A minibinder for a bacterial CoA-binding domain-containing protein

Target sequence: MENLVEDFLKQKRFAVAGSFRNESKYAYKILKTLIKKGYEVFPVNPRMSEVEGKACYKTISDIPYSVDVVNIVTPPLITEGILKECLQKGIKRVWLQPGAESEAAIKFCHDNDIKVIYSMCVMLESLKEERHL

Starting binder sequence: QIEEYKEEILKRAKEKLSEKEYKEFEKALNKSFEYLKKKYGNNFEKIKEKLADVIGDIADFLLPSPFN

Backbone model:
């Protein structure tokens, strides 16, 4: 898992799927942290058009750029639906935040050769990379 | 008691949603409920808090209009 975390965090383009209704939402905090760390970030939520000055896309498929890592911050059944979109877009790296994972989601990733991280917070792990000193 | 709370949520959803929407909402809510019970055990107040959060996310991603 540590080598996988390093592989994901060295990527450049991240999508974040979740709720951005206010700054207390976990997806919102993740979005802000990744922006601050210098990643190119694409928020995804069907109900919003903009977050933090960035266009917010309705689906993963609507993102007009390549995406290296998809961060999923949704309830488990929603996560399973988003993963099908990820497969269709050719996404090879998925990070399931705590609360988003399920056995079915993890199996889907494995069955389709999608690298998957789960039970770990991307926000906390991205901060640890600066502590290798 | 937490089961009664979930059933009340499902009852209100059934009154507001089409049969198709309700089936999807019910599946999503039940899956999250089982996750939360496993994680938080008998902590009813924490599970209730997390369910409110989950309902909003389900509404955003699965339902065609805001769920009230």

All structures and changes in binding described here were predicted by computation, and none was confirmed by measurement.

1. The edit K31E was predicted to impair binding. In the template, here the starting design, K31 on the binder's second helix lay against target P76 and L77 and formed a salt bridge with target E80. The glutamate kept only the P76 contact and put a negative charge beside E80, so an attraction had probably become a repulsion. Binder Y35, a turn further along, also lost its hold on target E101.

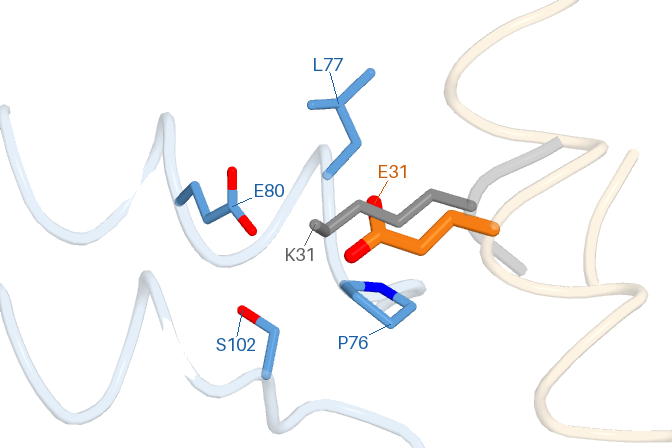
K31E near target P76, L77 and E80, with the old side chain in gray, the new one in orange and the target's residues in blue. Here and below, any dashes link polar atoms that lie close in one sampled model; some don't hold up in repeat predictions, and the text doesn't count them.

2. Together, K27S, A28H and F61L were predicted to be severely damaging. In the template, binder K27 grazed target L77 and A28 rested against it, while F61 on the third helix sat in a pocket formed by target G18, N45, P46, T74, I78 and I82. The mutant could not be placed reliably on the target, so its contacts are unknown. Leucine may have underfilled the pocket, or histidine may have crowded L77, but the edits could not be separated.

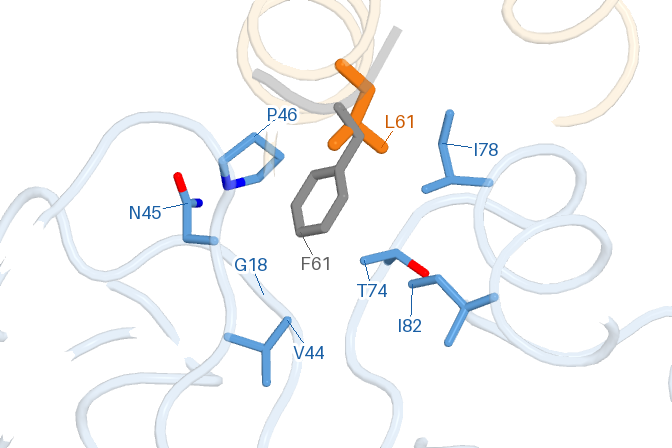
F61L, with the mutant laid onto the template's pose, among target G18, N45, P46, T74, I78 and I82.

3. With V54K, the binder was far less likely to bind, by the model. V54, on the third helix, had rested against the ring of target P75, and the mutant yielded no trustworthy complex. The likely reason is that a compact hydrophobic side chain suited this spot, whereas lysine brought a charge that is costly to shield from water and that proline cannot compensate.

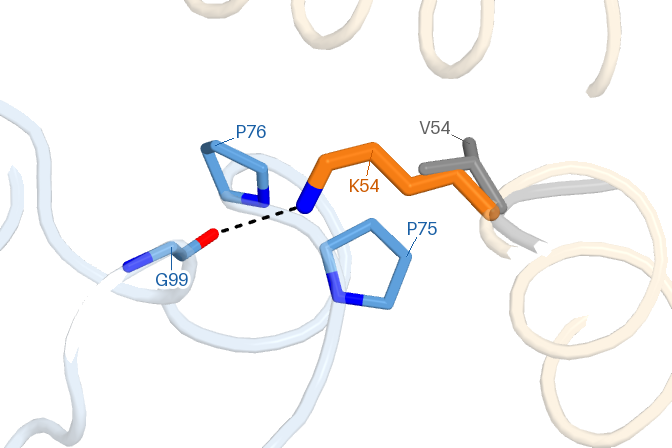
V54K beside target P75, P76 and G99.

4. F61W was computed to be favorable. The tryptophan kept all of the phenylalanine's pocket contacts and also reached target A17 and V44, which suggests that the pocket had room for a larger ring. Next door, binder D60 gained a hydrogen bond to target S19 and lay closer against S19 and R21. Some polar links were lost: the salt bridges from binder D53 to target K25 and from binder D57 to target R21, and the backbone hydrogen bond from binder A59 to target R47. Better filling of the pocket apparently outweighed them, and this mutant became the template.

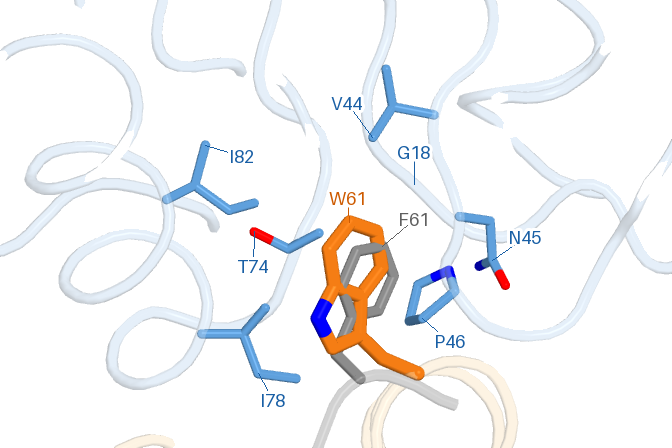
F61W among target G18, V44, N45, P46, T74, I78 and I82.

5. The pair K39R and G56Q was predicted to improve binding. Binder K39 had made no lasting contact, and the arginine only brushed target P98 and G99. The change at 56 was more visible: glycine had scarcely reached target K25, whereas glutamine lay along target R21 and hydrogen-bonded to K25. The salt bridge from binder D53 to K25 also returned. Glutamine can accept a hydrogen bond from lysine and favors a helix more than glycine does, so it is a plausible contributor, although neither edit was tested alone. Both were carried into the template.

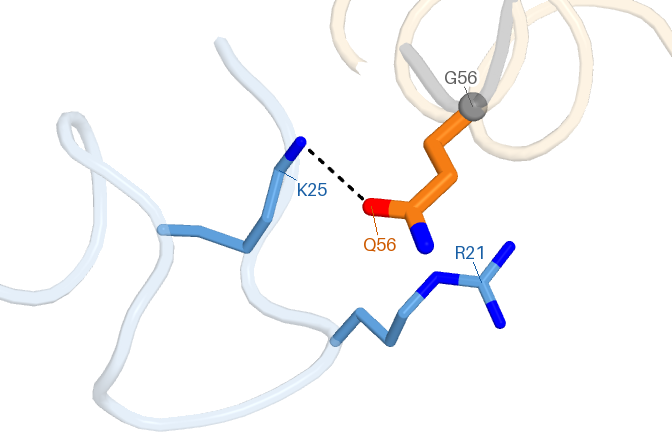
G56Q beside target R21 and K25.

6. K31D was computed to be strongly unfavorable. The lysine had lain across target P76, L77 and E80, with a salt bridge to E80, and the short aspartate reached only L77. Binder K38 also lost its salt bridge to target E103, and new contacts from binder K27 to target L77 and from the backbone of binder D53 to target K25 did not compensate. Taken with K31E, this suggested that an acid is a poor neighbor for E80. Aspartate also offers little nonpolar surface and sits poorly within a helix.

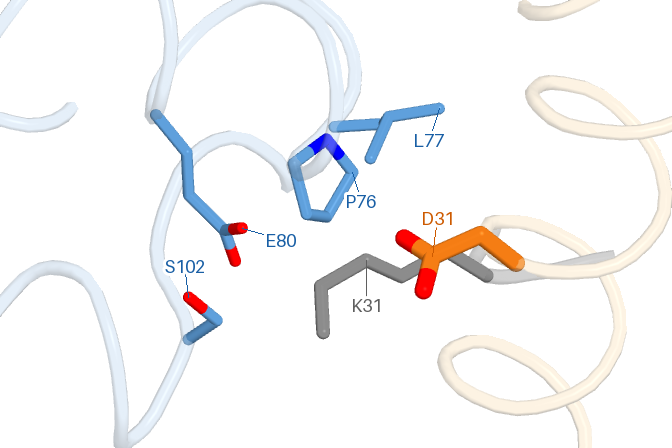
K31D near target P76, L77 and E80.

7. E8R, K31Y and S32A were predicted to be tolerated, with binding about unchanged. Tyrosine at 31 covered target P76, L77 and E80 as lysine had, and replaced the salt bridge to E80 with a hydrogen bond. Binder position 8, on the first helix, stayed clear of the target, and A32 skimmed target P75 and P76 just as serine had. Contact with target L77 shifted from binder A28 to K27. A positive charge at 31 therefore seemed dispensable if the side chain could still cover this patch and donate a hydrogen bond. The template was left as it was.

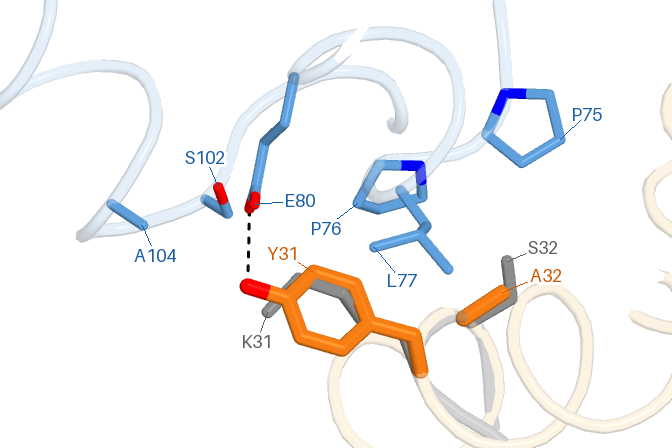
K31Y and S32A near target P75, P76, L77 and E80.

8. The combination R39E, W61F and P64K was predicted to impair binding. Phenylalanine at 61 no longer reached target A17 and V44, and glutamate at 39 lost the arginine's faint contact with target P98 and G99. K64, in the binder's C-terminal loop, made a backbone hydrogen bond to target R47, which proline had only grazed. Elsewhere, binder K38 and D57 lost their salt bridges to target E103 and K25, and binder I58 left target P75. Undoing the earlier F61W gain was a likely cause, though the other edits may have contributed.

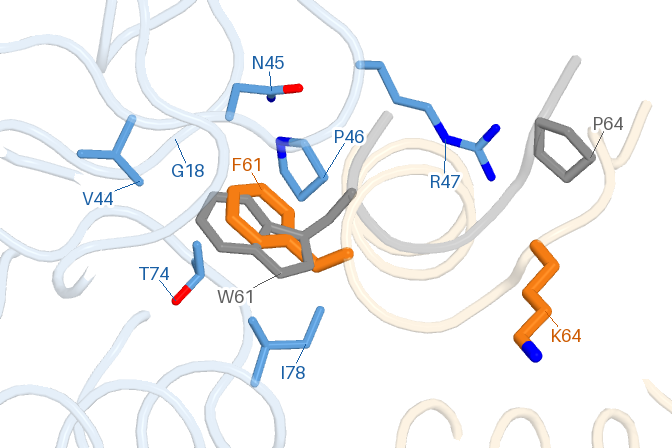
W61F and P64K with target G18, V44, N45, P46, R47, T74 and I78.

9. K31R, D60E and L62M were computed to be roughly neutral together. Arginine at 31 kept the salt bridge to target E80 but lost the close fit against P76 and L77. Glutamate at 60 preserved the aspartate's bonds to target S19 and R21 and added hydrogen bonds to N45 and, through the backbone, R47. Methionine at 62 stayed against target I78 but lacked the leucine's backbone bond to R47. Binder D53 gained links to target R21, while Q56 lost its hydrogen bond to target K25. These conservative edits seemed to trade contacts evenly, and none was kept.

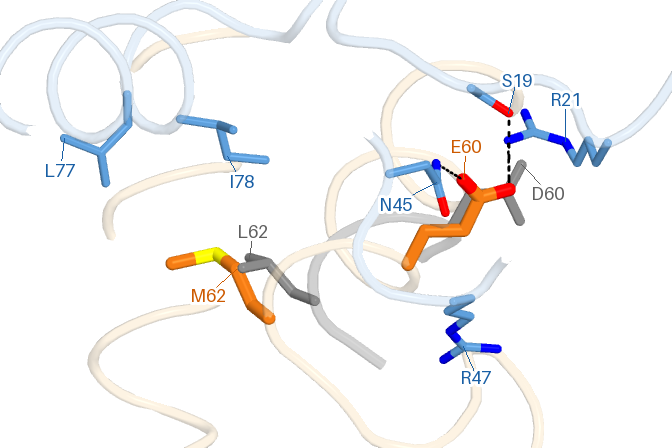
D60E and L62M near target S19, R21, N45, R47 and I78.

10. With K31Y, Y35L and F44Y, the binder was more likely to bind, by the model. Y31 again lay over target P76, L77 and E80 and hydrogen-bonded to E80. Leucine at 35 kept the contact with target P76 but gave up the tyrosine's contacts and hydrogen bonds with E101 and the G99 backbone. Position 44, on the binder's third helix, stayed off the target with either ring. Binder Q56 settled against target K25, and L62 left target I78. The contacts do not readily explain the gain, and K31Y had brought none in different company. Y31 and L35 may fit well together around P76, or Y44 may act through the binder's own fold. All three edits entered the template.

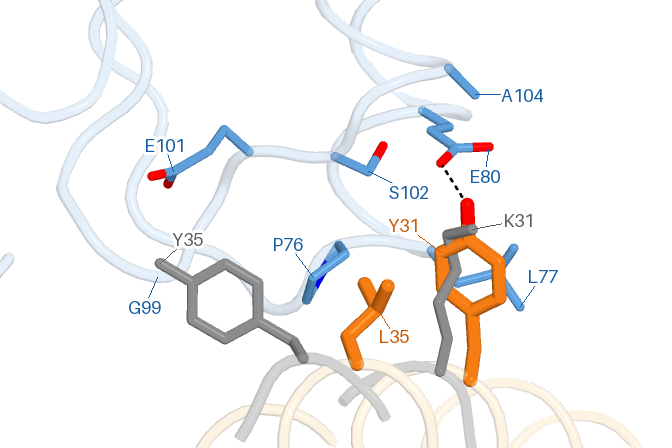
K31Y and Y35L near target P76, L77, E80, G99 and E101.

11. S32G, Q56A and P66F were predicted to be damaging as a set. Alanine at 56 lost the glutamine's contact with target R21 and its hydrogen bond to K25, which it now only grazed. Glycine at 32 lost the serine's light touch on target P75 and P76 and may have loosened the second helix. In the binder's tail, F66 did not keep the proline's contact with R21. Binder L62 returned to target I78, but each edit had removed something, so the cost could not be assigned to any one.

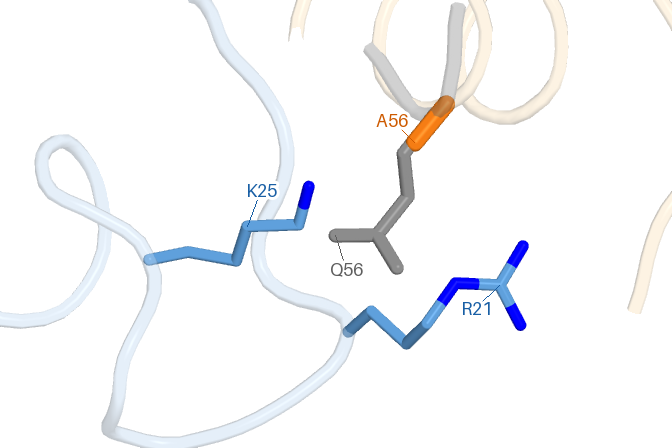
Q56A beside target R21 and K25.

12. The mutant carrying Y31K, Y44F and Q56E was less likely to bind, by the model. Lysine at 31 restored the salt bridge to target E80 and still met P76 and L77, but it no longer lay against E80 as the ring had. Position 44 remained away from the target. Glutamate at 56 stayed along target R21 and turned the hydrogen bond with K25 into a salt bridge. Added charge pairing was evidently not enough, perhaps because exposed salt bridges gain little over contact with water. The result was consistent with a role for Y31 or Y44, but Q56E left that open.

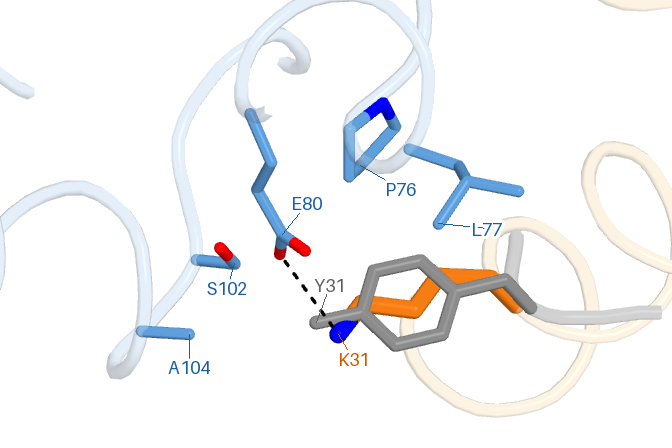
Y31K near target P76, L77 and E80.

13. P64E was predicted to be tolerated, with no clear change in binding. Proline and glutamate alike only brushed target R47 from the binder's loop, and the new acid formed no salt bridge with it. Binder L62 regained its contact with target I78, to no evident benefit. This side chain seemed to matter little, and the template kept its proline.

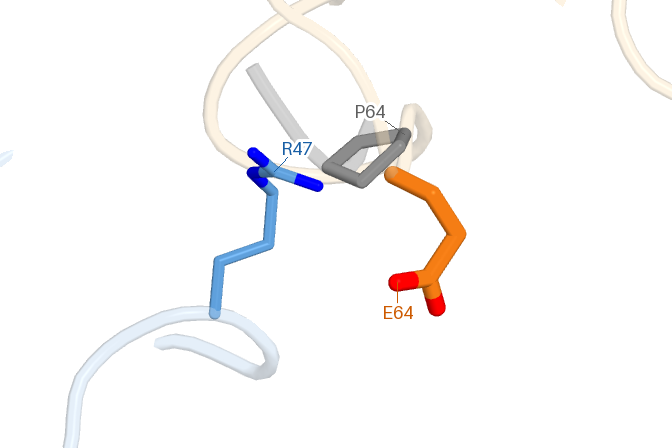
P64E beside target R47.

14. L35Y, Q56E and D60S were computed to be unfavorable in combination. Tyrosine at 35 recovered its hydrogen bonds to target G99 and E101. Glutamate at 56 formed salt bridges with target R21 and K25 and a hydrogen bond to S19, partly taking over from binder D60. Serine at 60 bonded only to target N45, losing the aspartate's hydrogen bond to S19 and salt bridge to R21, and binder A28 came away from target L77. The loss of D60 was a plausible cause, but the return to Y35 could also have mattered, and Q56E had now appeared in two mutants with weaker predicted binding.

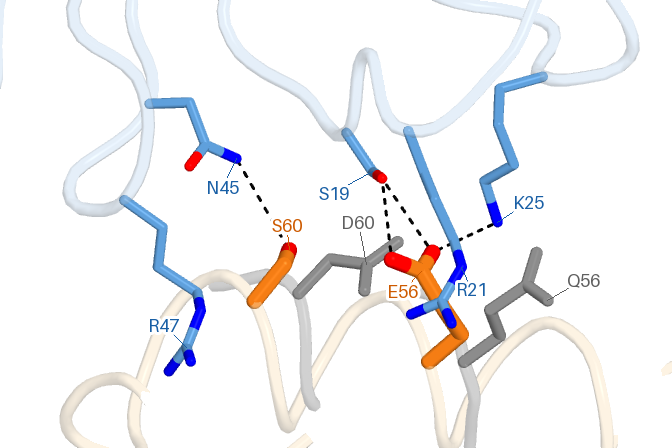
D60S and Q56E among target S19, R21, K25, N45 and R47.

15. W61F with P64E was predicted to impair binding severely. The phenylalanine lost the tryptophan's contacts with target A17, V44 and I82. Along the third helix, binder Q56 drew back from target K25, D57 lost its salt bridge to K25 and I58 left target P75. New backbone hydrogen bonds from binder E64 and A59 to target R47 did not make up the difference. Because P64E alone had been neutral on this template, the damage most likely came from W61F, with the smaller ring both underfilling the pocket and changing how the helix was seated.

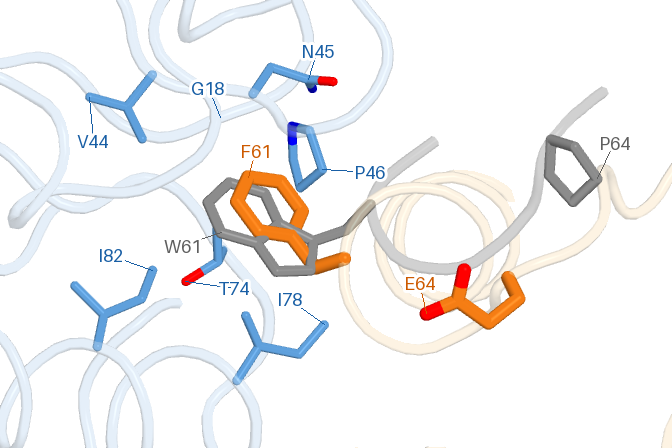
W61F and P64E, with target G18, V44, N45, P46, T74, I78 and I82 drawn.

16. Y31K, Q56Y and W61F made the binder much less likely to bind, by the model. K31 retained only a salt bridge to target E80, without covering P76 or L77. Tyrosine at 56 lay against target R21 but lost K25, and F61 again fell short of target A17 and V44. Binder K38 lost its bridge to target E103. As in both earlier returns to phenylalanine, binder D57 and I58 lost their links to target K25 and P75, respectively. That recurring pattern pointed toward position 61, although all three sites had lost contacts.

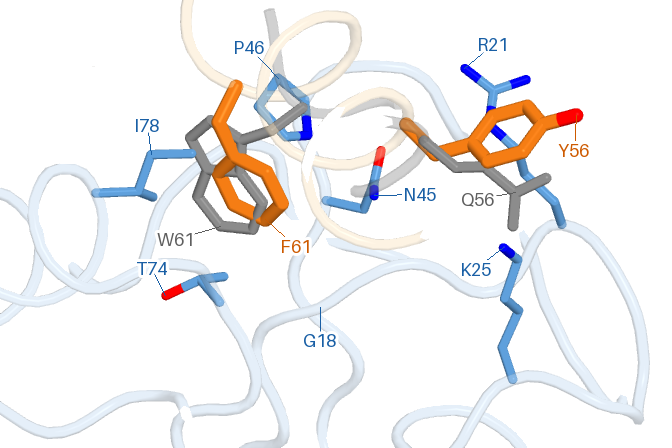
W61F and Q56Y with target G18, R21, K25, N45, P46, T74 and I78.

17. P66S was computed to be about neutral. The proline in the binder's tail had rested against target R21, whereas serine made no lasting contact, and binder L62 returned to target I78. The proline's contact thus appeared expendable, which also made its loss a less likely explanation for the result of mutant 11. The template was unchanged.

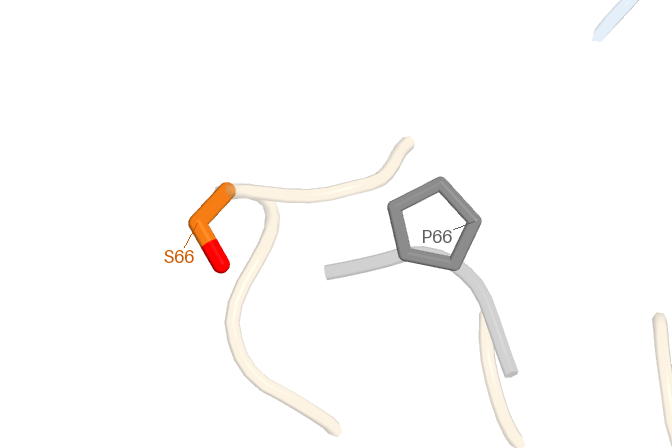
P66S, with the template laid onto the mutant's pose and no target residue close enough to be drawn.

18. V54M, D57E and W61I were predicted to be highly damaging together. Methionine at 54 kept target P75 and extended to P76, and glutamate at 57 preserved the aspartate's contact with P75 and salt bridge to target K25. Isoleucine at 61, however, met only target P46, T74 and I78, leaving A17, G18, V44, N45 and I82 untouched. Binder Q56 also lost its contact with target R21 and its hydrogen bond to K25, and binder A28 left target L77. The poorly filled pocket was the most likely cause, though W61I was not tested alone.

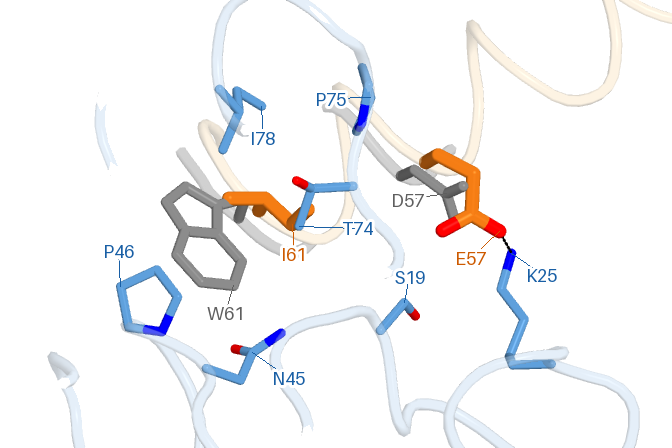
W61I and D57E with target K25, N45, P46, T74, P75 and I78.

The best design was mutant 10, which carried K31Y, Y35L, K39R, F44Y, G56Q and F61W. It was predicted to bind far better than the starting design, and its interface was modelled with confidence.

Final binder sequence: QIEEYKEEILKRAKEKLSEKEYKEFEKALNYSFELLKKRYGNNYEKIKEKLADVIQDIADWLLPSPFN

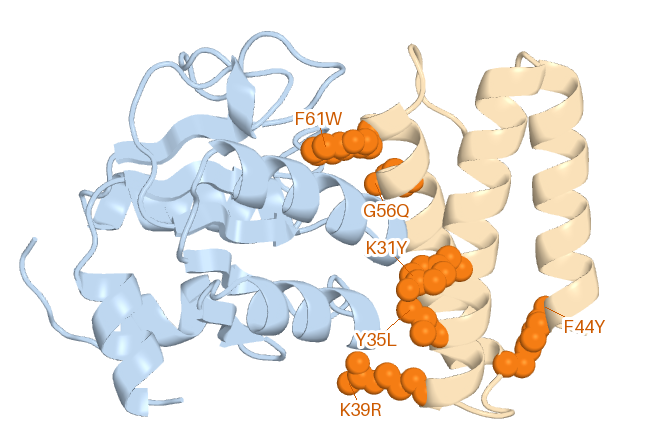
The final complex, with the target in pale blue, the binder in pale orange and the side chains that differ from the start as orange spheres.

For this target, the predictions favored above all a large aromatic at binder position 61, with tryptophan filling the pocket lined by target A17, G18, V44, N45, P46, T74, I78 and I82. They also favored nonpolar cover for the target's P75, P76 and L77, supplied by binder V54, I58, L35 and A28. Position 31 suited a long side chain able to donate a hydrogen bond to target E80, with tyrosine in the best design and lysine or arginine workable in some settings. Facing target S19, R21 and K25, the favored arrangement was glutamine at binder 56 with acids at 57 and 60, although the evidence came from combined edits. Binder K38 added a salt bridge to target E103, while loop positions 64 and 66 tolerated the single edits tried. The predictions argued against an acid at 31, lysine at 54 and a smaller side chain at 61, and extra salt bridges or hydrogen bonds did not by themselves signal better predicted binding.